A minibinder against a RatA family toxin

An arginine stands at the head of a helix otherwise rich in alanine and leucine, on the surface of a type II toxin-antitoxin system RatA family toxin from a Gammaproteobacteria bacterium. This is where our 66-residue minibinder is modelled to sit. The structures and binding effects here are all computed estimates, which experiments would have to confirm.

The target: MRPFSSPGMTYSHTSIVDLSCEEMFHIVNDVESYPEFISFCNAGRLDQMHADGYTASIEFNLGKFSKHITTRNFVSPYSSVSMRLVSGPFKRMNGTWTFSELGEKKCQVNLEVEYEFSNRATALALGPFTKTLPKVMLESFKSEAKRRCRNQQLANRS

The starting binder: MSFLDFYPDEEREKARRLLDDPEERREYERTRAGRIHTASLEAWLAGDIDEAQERFEELLRELFGD

Predicted complex (target, then binder):
Amino acid sequence: MRPFSSPGMTYSHTSIVDLSCEEMFHIVNDVESYPEFISFCNAGRLDQMHADGYTASIEFNLGKFSKHITTRNFVSPYSSVSMRLVSGPFKRMNGTWTFSELGEKKCQVNLEVEYEFSNRATALALGPFTKTLPKVMLESFKSEAKRRCRNQQLANRS
Amino acid sequence: MSFLDFYPDEEREKARRLLDDPEERREYERTRAGRIHTASLEAWLAGDIDEAQERFEELLRELFGD
């Protein structure tokens, strides 16, 4: 008899952005704005604030299919955000944003996601998406960072 | 987000291996989720992206109850 087991999978992506770590930290924690710039996100909300972070839910979508993921997020301003699964399509999920200052308005950003699926069908269906998740997330945040920087520059000119 | 966003080129070879291994495929296809998933992958490999997307959305409803 073969017992089912899903090995833990870890994927990460690193990028350099032309914003400070404080600015990037705020964008990452601006969960209610996620639907404006993350293509697979329909909704984001803060469920509860805590002394050391918050609990948040996002609704992801794949075509017309939608599902919620709720995480408990632990923040270390302006160096990290650690996310632990409260509820969602995984048996276990952890994520960590890490921000490292490289200079004035330059930040190295890393997103690492570790996850485990509860069954083979879910692993085969969602595995490809979750494998690319850190890169897709970072690219979305990098694009939003550029948009906010451009808008701030325009506001400062007037 | 489209089906292709989940299945980049490197995953296409994994899909071929799943479909080409008769023992692994038979075990997986004993479940409804497995049958739907292999139908999505077959459509994708055949270039029918719309069918692949429809089957993938059906798969997600099967796995997560909607």
């Amino acid at each position: 008899m073969r017992p089912f087991s899903s090995p833990g999978m870890t994927y990460s992506h690193t990028s350099i952005v032309d914003l400070s770590c404080e600015e990037m930290f705020h964008i990452v924690n601006d969960v209610e704005s996620y639907p404006e710039f993350i293509s697979f996100c329909n909704a984001g909300r803060l469920d509860q604030m805590h002394a050391d972070g918050y609990t948040a839910s996002i609704e992801f979508n794949l075509g017309k299919f939608s599902k919620h993921i709720t995480t408990r997020n632990f923040v270390s301003p302006y160096s990290s955000v650690s996310m632990r699964l409260v509820s969602g399509p995984f048996k276990r999920m952890n994520g960590t944003w890490t921000f490292s200052e490289l200079g004035e308005k330059k930040c190295q950003v890393n997103l690492e996601v570790e996850y485990e699926f509860s069954n083979r069908a879910t692993a085969l269906a969602l595995g490809p998406f979750t494998k690319t998740l850190p890169k897709v997330m970072l690219e979305s945040f990098k694009s939003e960072a550029k948009r906010r920087c451009r808008n701030q520059q325009l506001a400062n000119r007037s | 987000m489209s089906f292709l966003d989940f299945y980049p080129d490197e995953e296409r070879e994994k899909a071929r291996r799943l479909l080409d291994d008769p023992e692994e495929r038979r075990e997986y296809e004993r479940t409804r989720a497995g049958r739907i998933h292999t139908a999505s992958l077959e459509a994708w490999l055949a270039g029918d992206i719309d069918e692949a997307q429809e089957r993938f959305e059906e798969l997600l409803r099967e796995l997560f109850g909607d």

The arginine is the target's R120, and its helix continues through A121, L124, A125, L126, P128, F129 and K131. Alongside lie the strand residues L62, F65 and K67. The binder lays its N-terminal loop over F129 and its fourth helix across L62 and F65. Below, edited residues are the binder's, and the residues they touch are the target's.

The first candidate combines E24->Y, H37->S and E57->Y. E24 forms a salt bridge with R120, H37 rests on L124 and A125, and E57 lies against G63. This binder is predicted to stick far worse than the starting design, and it has no reliable pose. Removing two charges and a packing ring together may be too much.

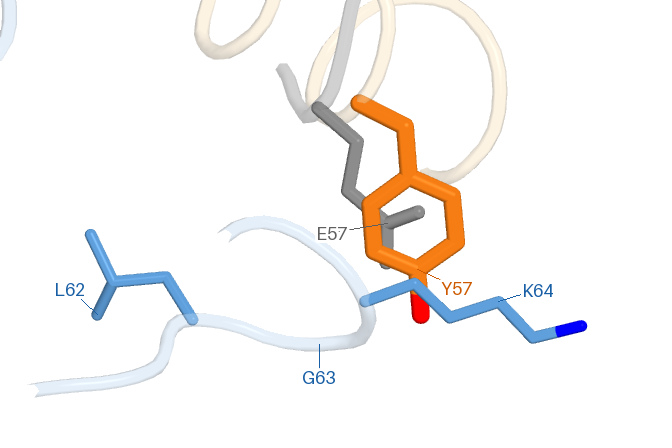
E57->Y near target L62, G63 and K64, laid onto the earlier pose, with the old side chain gray, the new one orange and target residues blue. The close-ups each come from a single predicted structure, whose polar contacts are dashed; the text goes by what most predictions agree on, which may be fewer bonds.

Next come E10->S and L60->F. E10 grazes K131, while L60, in the fourth helix, packs against L62 and F65. For this pair, computed binding is lower. The model cannot place the binder with confidence, and the two effects cannot be separated.

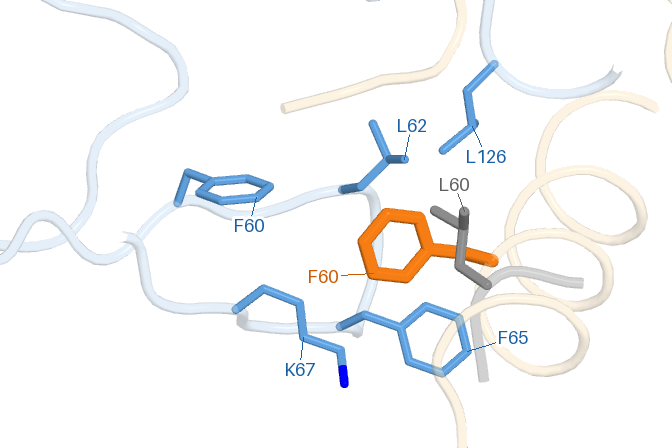
L60->F with the target's F60, L62, F65, K67 and L126.

L59->M changes a neighboring leucine that sits on A125. The variant loses predicted affinity, and its pose is uncertain. Perhaps a flexible methionine covers the small alanine less well than a branched leucine does.

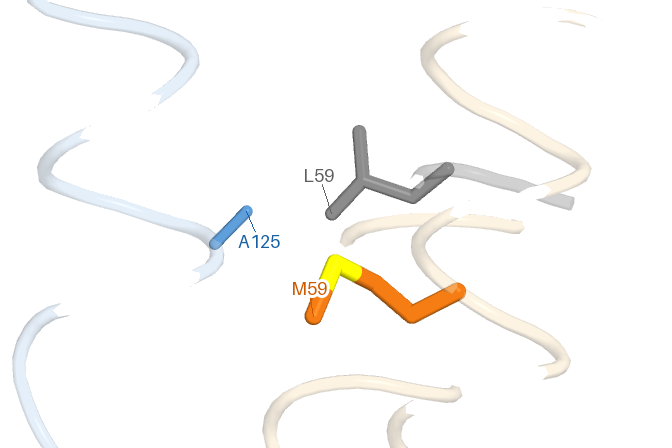
L59->M beside target A125.

The next candidate pairs E11->Y with L60->F. E11, in the first helix, packs on P128 and forms a salt bridge with K131, and L60 touches L62 and F65. By prediction, this is probably a worse binder. No dependable pose emerges, but tyrosine cannot supply the charge that pairs with K131, which is one plausible cost.

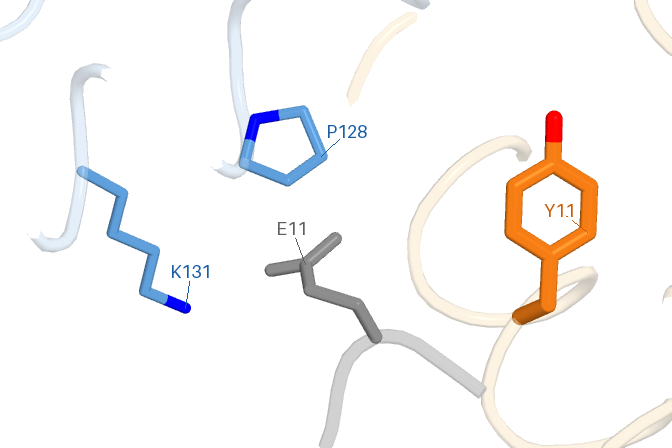
E11->Y near target P128 and K131, laid onto the earlier pose.

Now take D5->A, E24->F and T38->V. D5 just brushes T132, E24 pairs with R120, and T38 has no lasting target contact. This binder is expected to hold the target more tightly, and it becomes the running best with all three edits. A5 packs on F129, F24 lies against R120, L124 and the target's F4, and V38 makes no steady contact. Elsewhere, the binder's F6 gains L126, its P8 replaces Y7 on P128, and its E57 pairs with K64, while M1 loses a backbone hydrogen bond to G63 and L59 leaves A125. Nonpolar packing seems to outweigh the lost salt bridge, though the credit is shared.

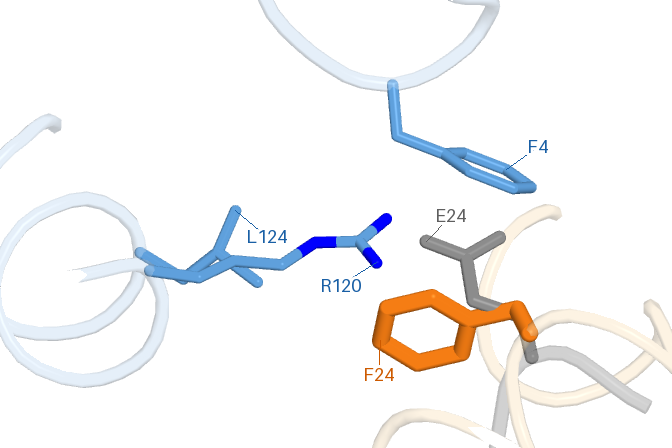
E24->F with the target's F4, R120 and L124.

D21->V, E27->W and F64->N follow. D21 has no steady partner, E27 skims R120, and F64, at the end of the fourth helix, packs on L62, K67 and L126. The variant shows much poorer predicted binding, with no trustworthy pose. I suspect F64->N most, since a small polar amide cannot fill a phenyl ring's hydrophobic space.

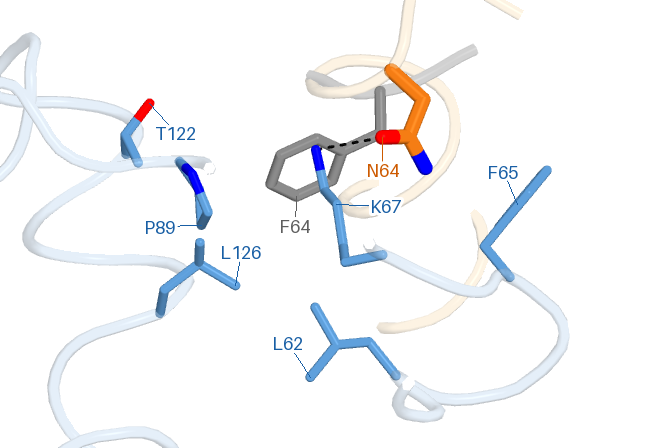
F64->N among target L62, F65, K67, P89, T122 and L126.

T31->E alters a loop residue with no steady target contact. The binder bearing it is predicted to stick better than the running best, and the edit is carried forward. E31 has no steady partner either, so the contacts do not explain the gain.

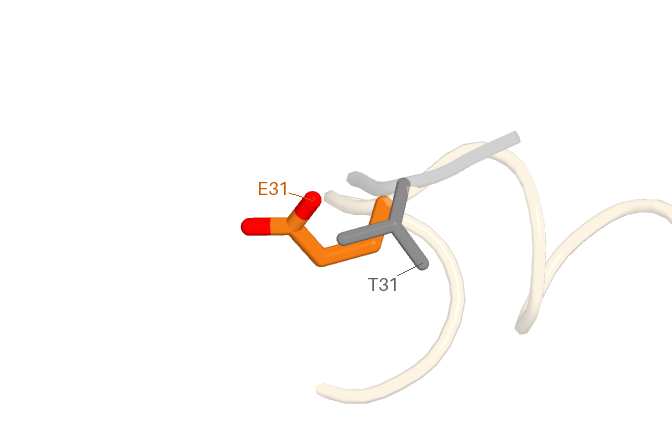
T31->E, with no target residue close enough to draw.

The next candidate has E27->T and L60->F, where E27 skims R120 and L60 rests on L62 and F65. For these edits, modelled binding is far lower. Without a reliable pose, I cannot say which is responsible.

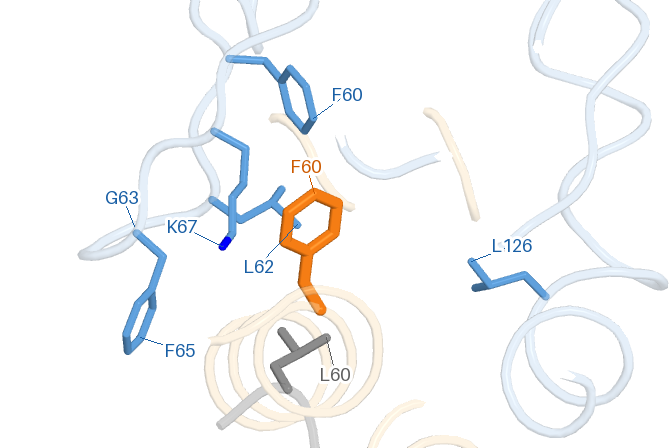
L60->F with the target's F60, L62, G63, F65, K67 and L126.

Then E27->T and L60->F appear with D9->E, at a first-helix position without steady contact. This variant also loses a great deal of predicted affinity and has no settled pose. Lengthening that acidic side chain evidently does not rescue the pair.

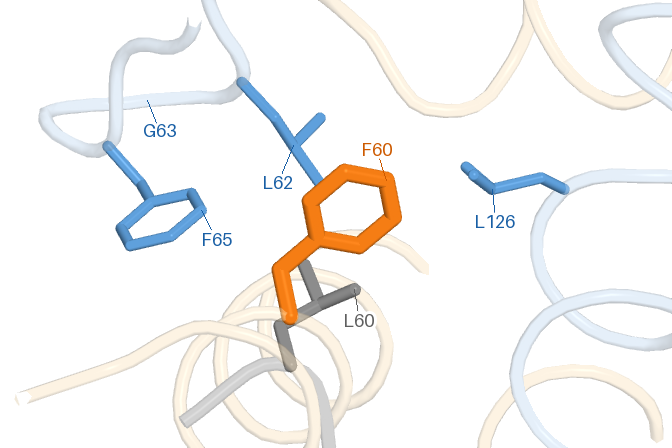
L60->F near target L62, G63, F65 and L126.

F56->Q, L60->F and R61->M all fall in the fourth helix. F56 grazes A125, L60 touches L62 and F65, and R61 lies on F65. The prediction marks this as probably a much worse binder, and the pose is unresolved. Changing both neighbors of F65 at once may upset how the helix sits.

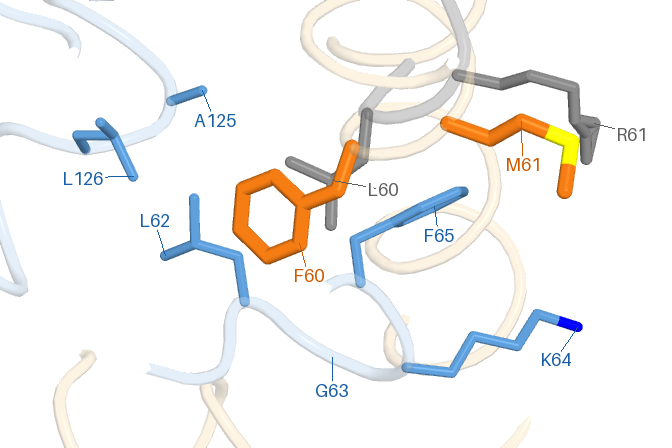
L60->F and R61->M with target L62, G63, K64, F65, A125 and L126.

Next are A5->V, F24->I and Y28->F. A5 touches F129, and in the second helix F24 and Y28 both cover R120 and L124, with Y28 also reaching A121. This binder is expected to hold the target far more loosely, and it cannot be placed reliably. All three replacements are hydrophobic, so shape, or the tyrosine hydroxyl, probably matters too.

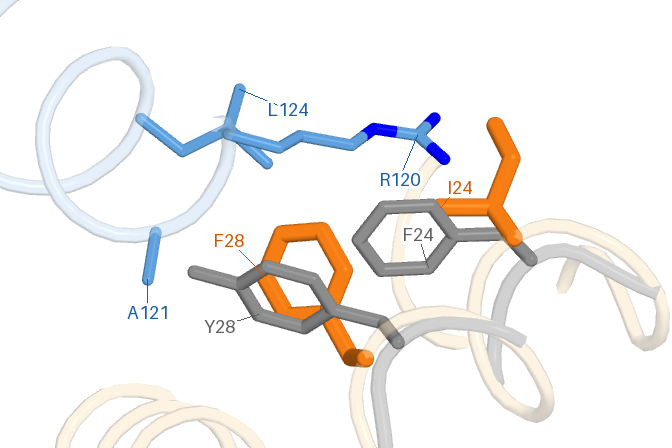
Y28->F and F24->I near target R120, A121 and L124, laid onto the earlier pose.

Another candidate joins E10->S and E27->T. E10 now has no steady contact, and E27 only skims R120. The variant shows better computed binding, and both edits enter the running best. S10 remains without a partner, but T27 hydrogen-bonds to R120, and the binder's F64 regains a backbone hydrogen bond to K67. The short hydroxyl side chain may meet the arginine better than a mobile glutamate. Both edits previously accompanied L60->F, which casts suspicion on that edit in those settings.

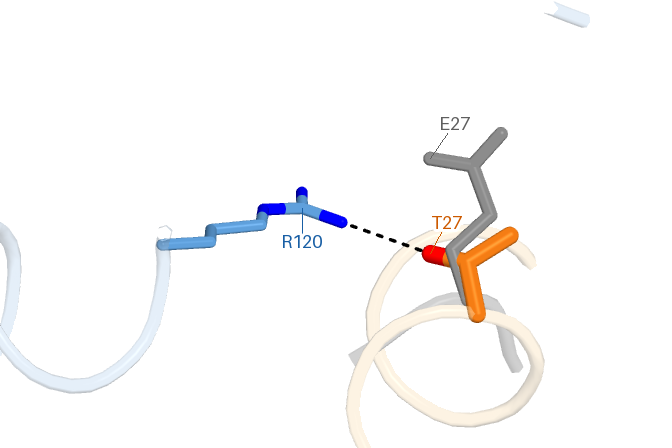
E27->T beside target R120.

A5->Y, Y28->N and L60->M come next. A5 sits on F129, Y28 covers R120, A121 and L124, and L60 now touches only F65. The binder bearing them is predicted to stick far worse than the running best, and no clear pose results. Tyrosine may crowd position 5, and asparagine would leave much of Y28's patch uncovered.

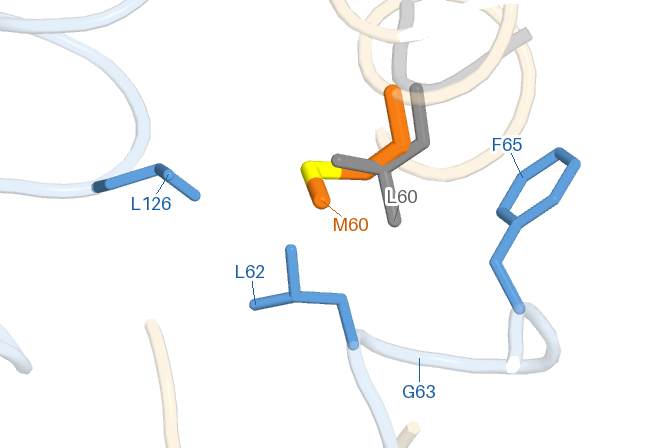
L60->M near target L62, G63, F65 and L126, laid onto the earlier pose.

Now consider L4->R, F56->H and L60->F. L4 has no steady contact, F56 grazes A125, and L60 rests on F65. For this trio, predicted binding is higher, and it becomes the running best. The binder's F60 spans L62, F65 and L126, while R4 and H56 make no steady contacts. Its M1 gains L62, and its L63 loses T122. The larger ring plausibly links the target's strands and helix. Yet every earlier candidate with L60->F fell back, so any benefit seems to depend on its company, perhaps H56 a turn away or the edits already adopted.

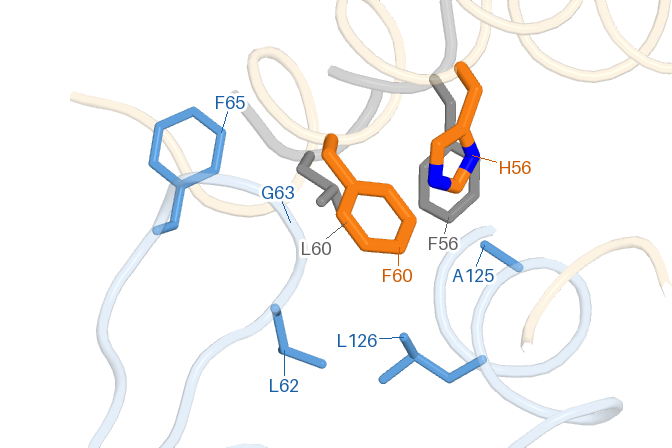
L60->F and F56->H with target L62, G63, F65, A125 and L126.

Y28->E, A33->F and L63->S converge on A121. Y28 covers it along with R120 and L124, A33 brushes it, and L63 packs against it. The variant loses heavily in predicted affinity and lacks a credible pose. Two polar replacements probably strip away nonpolar cover, while the new ring may not fit.

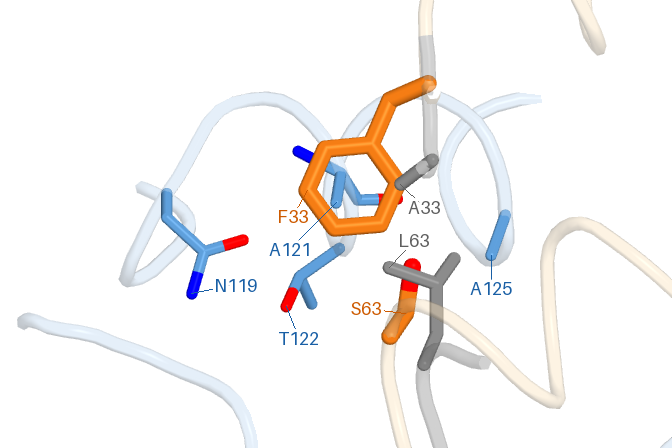
L63->S and A33->F near target N119, A121, T122 and A125.

F6->Y adds one hydroxyl to a loop residue that packs on L126 and F129. By the computation, this is probably a much worse binder. Y6 keeps L126 but loses F129, while the binder's A5 also leaves F129 and its M1 leaves L62. The hydroxyl seems to find no welcome in this nonpolar spot, unsettling the loop around it.

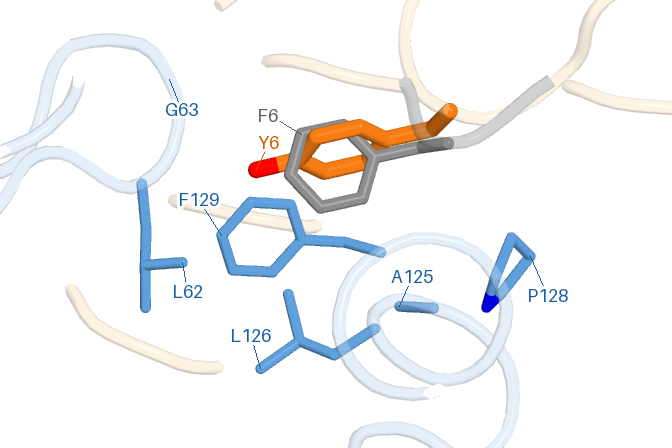
F6->Y among target L62, G63, A125, L126, P128 and F129.

Then come E31->D, F60->G and F64->Y. E31 has no steady partner, the binder's F60 spans L62, F65 and L126, and F64 touches those three plus T122 and K67. This binder is expected to grip far more loosely, and its placement is uncertain. Glycine removes a central side chain and tends to weaken helices, and the hydroxyl at 64 may add to the damage.

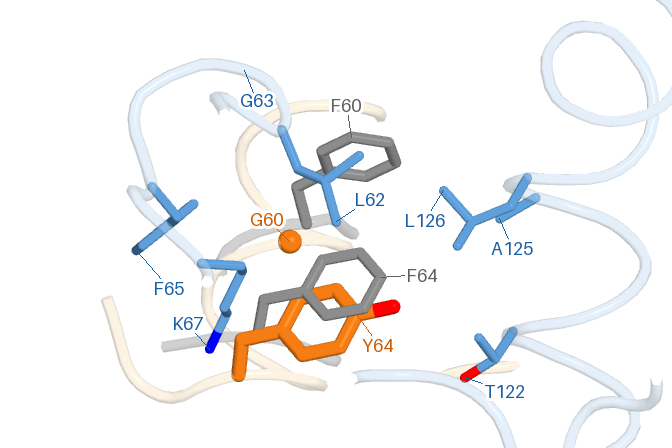
F64->Y and F60->G near target L62, G63, F65, K67, T122, A125 and L126, laid onto the earlier pose.

A5->D, T27->E and F60->L restore three starting residues. A5 packs on F129, T27 hydrogen-bonds to R120, and the binder's F60 spans L62, F65 and L126. The variant shows far poorer predicted binding. D5 still touches F129 and adds a backbone hydrogen bond to it, and M1 picks up the target's F60. However, E27 only skims R120, L60 keeps just F65, and the binder's E57 loses its salt bridge to K64. Those losses probably outweigh the additions.

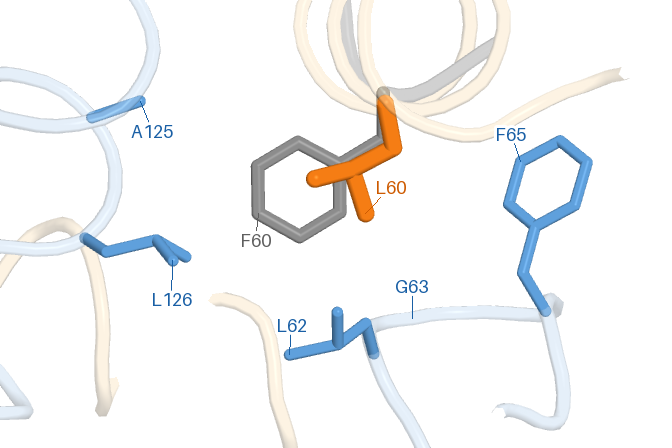
F60->L with target L62, G63, F65, A125 and L126.

The best design overall carries L4->R, D5->A, E10->S, E24->F, E27->T, T31->E, T38->V, F56->H and L60->F. It is predicted to bind far better than the start, with a confidently modelled interface.

Its sequence: MSFRAFYPDSEREKARRLLDDPEFRRTYERERAGRIHVASLEAWLAGDIDEAQERHEELFRELFGD

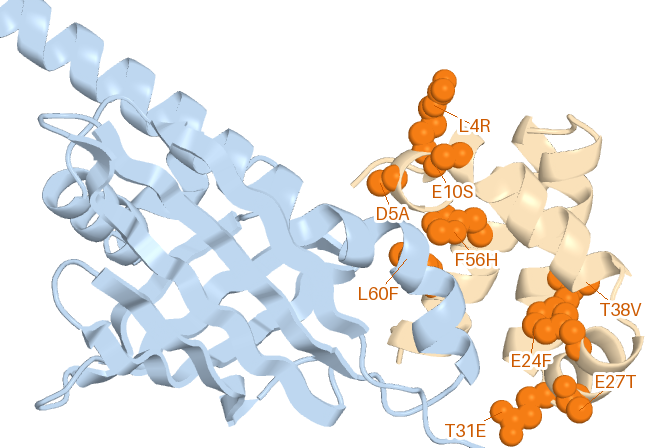
The whole final complex, with the target pale blue, the binder pale orange and side chains that differ from the start as orange spheres.

The predictions favor a binder that covers the target's L62, F65, L126 and F129 with nonpolar side chains. That means phenylalanine at binder positions 6 and 64, and at 60 in this final setting, with M1 and a small A5 helping over F129. Along the target's helix they favor aromatic F24 and Y28 against R120 and L124, H37 over L124 and A125, and leucine at 63 on A121. The binder's polar partners belong at the edges, with T27 meeting R120, E11 meeting K131, E57 meeting K64 and the backbone of F64 meeting K67. Glutamate at 31 is also favored, for reasons the contacts leave open.

The clearest thing to avoid is a hydroxyl on the ring at position 6, and methionine at 59 was also unfavorable in the starting design. More tentatively, since these edits came in groups, the predictions discourage bulk at 5, replacing Y28, losing the charge at 11, and small or polar side chains at 60, 63 and 64.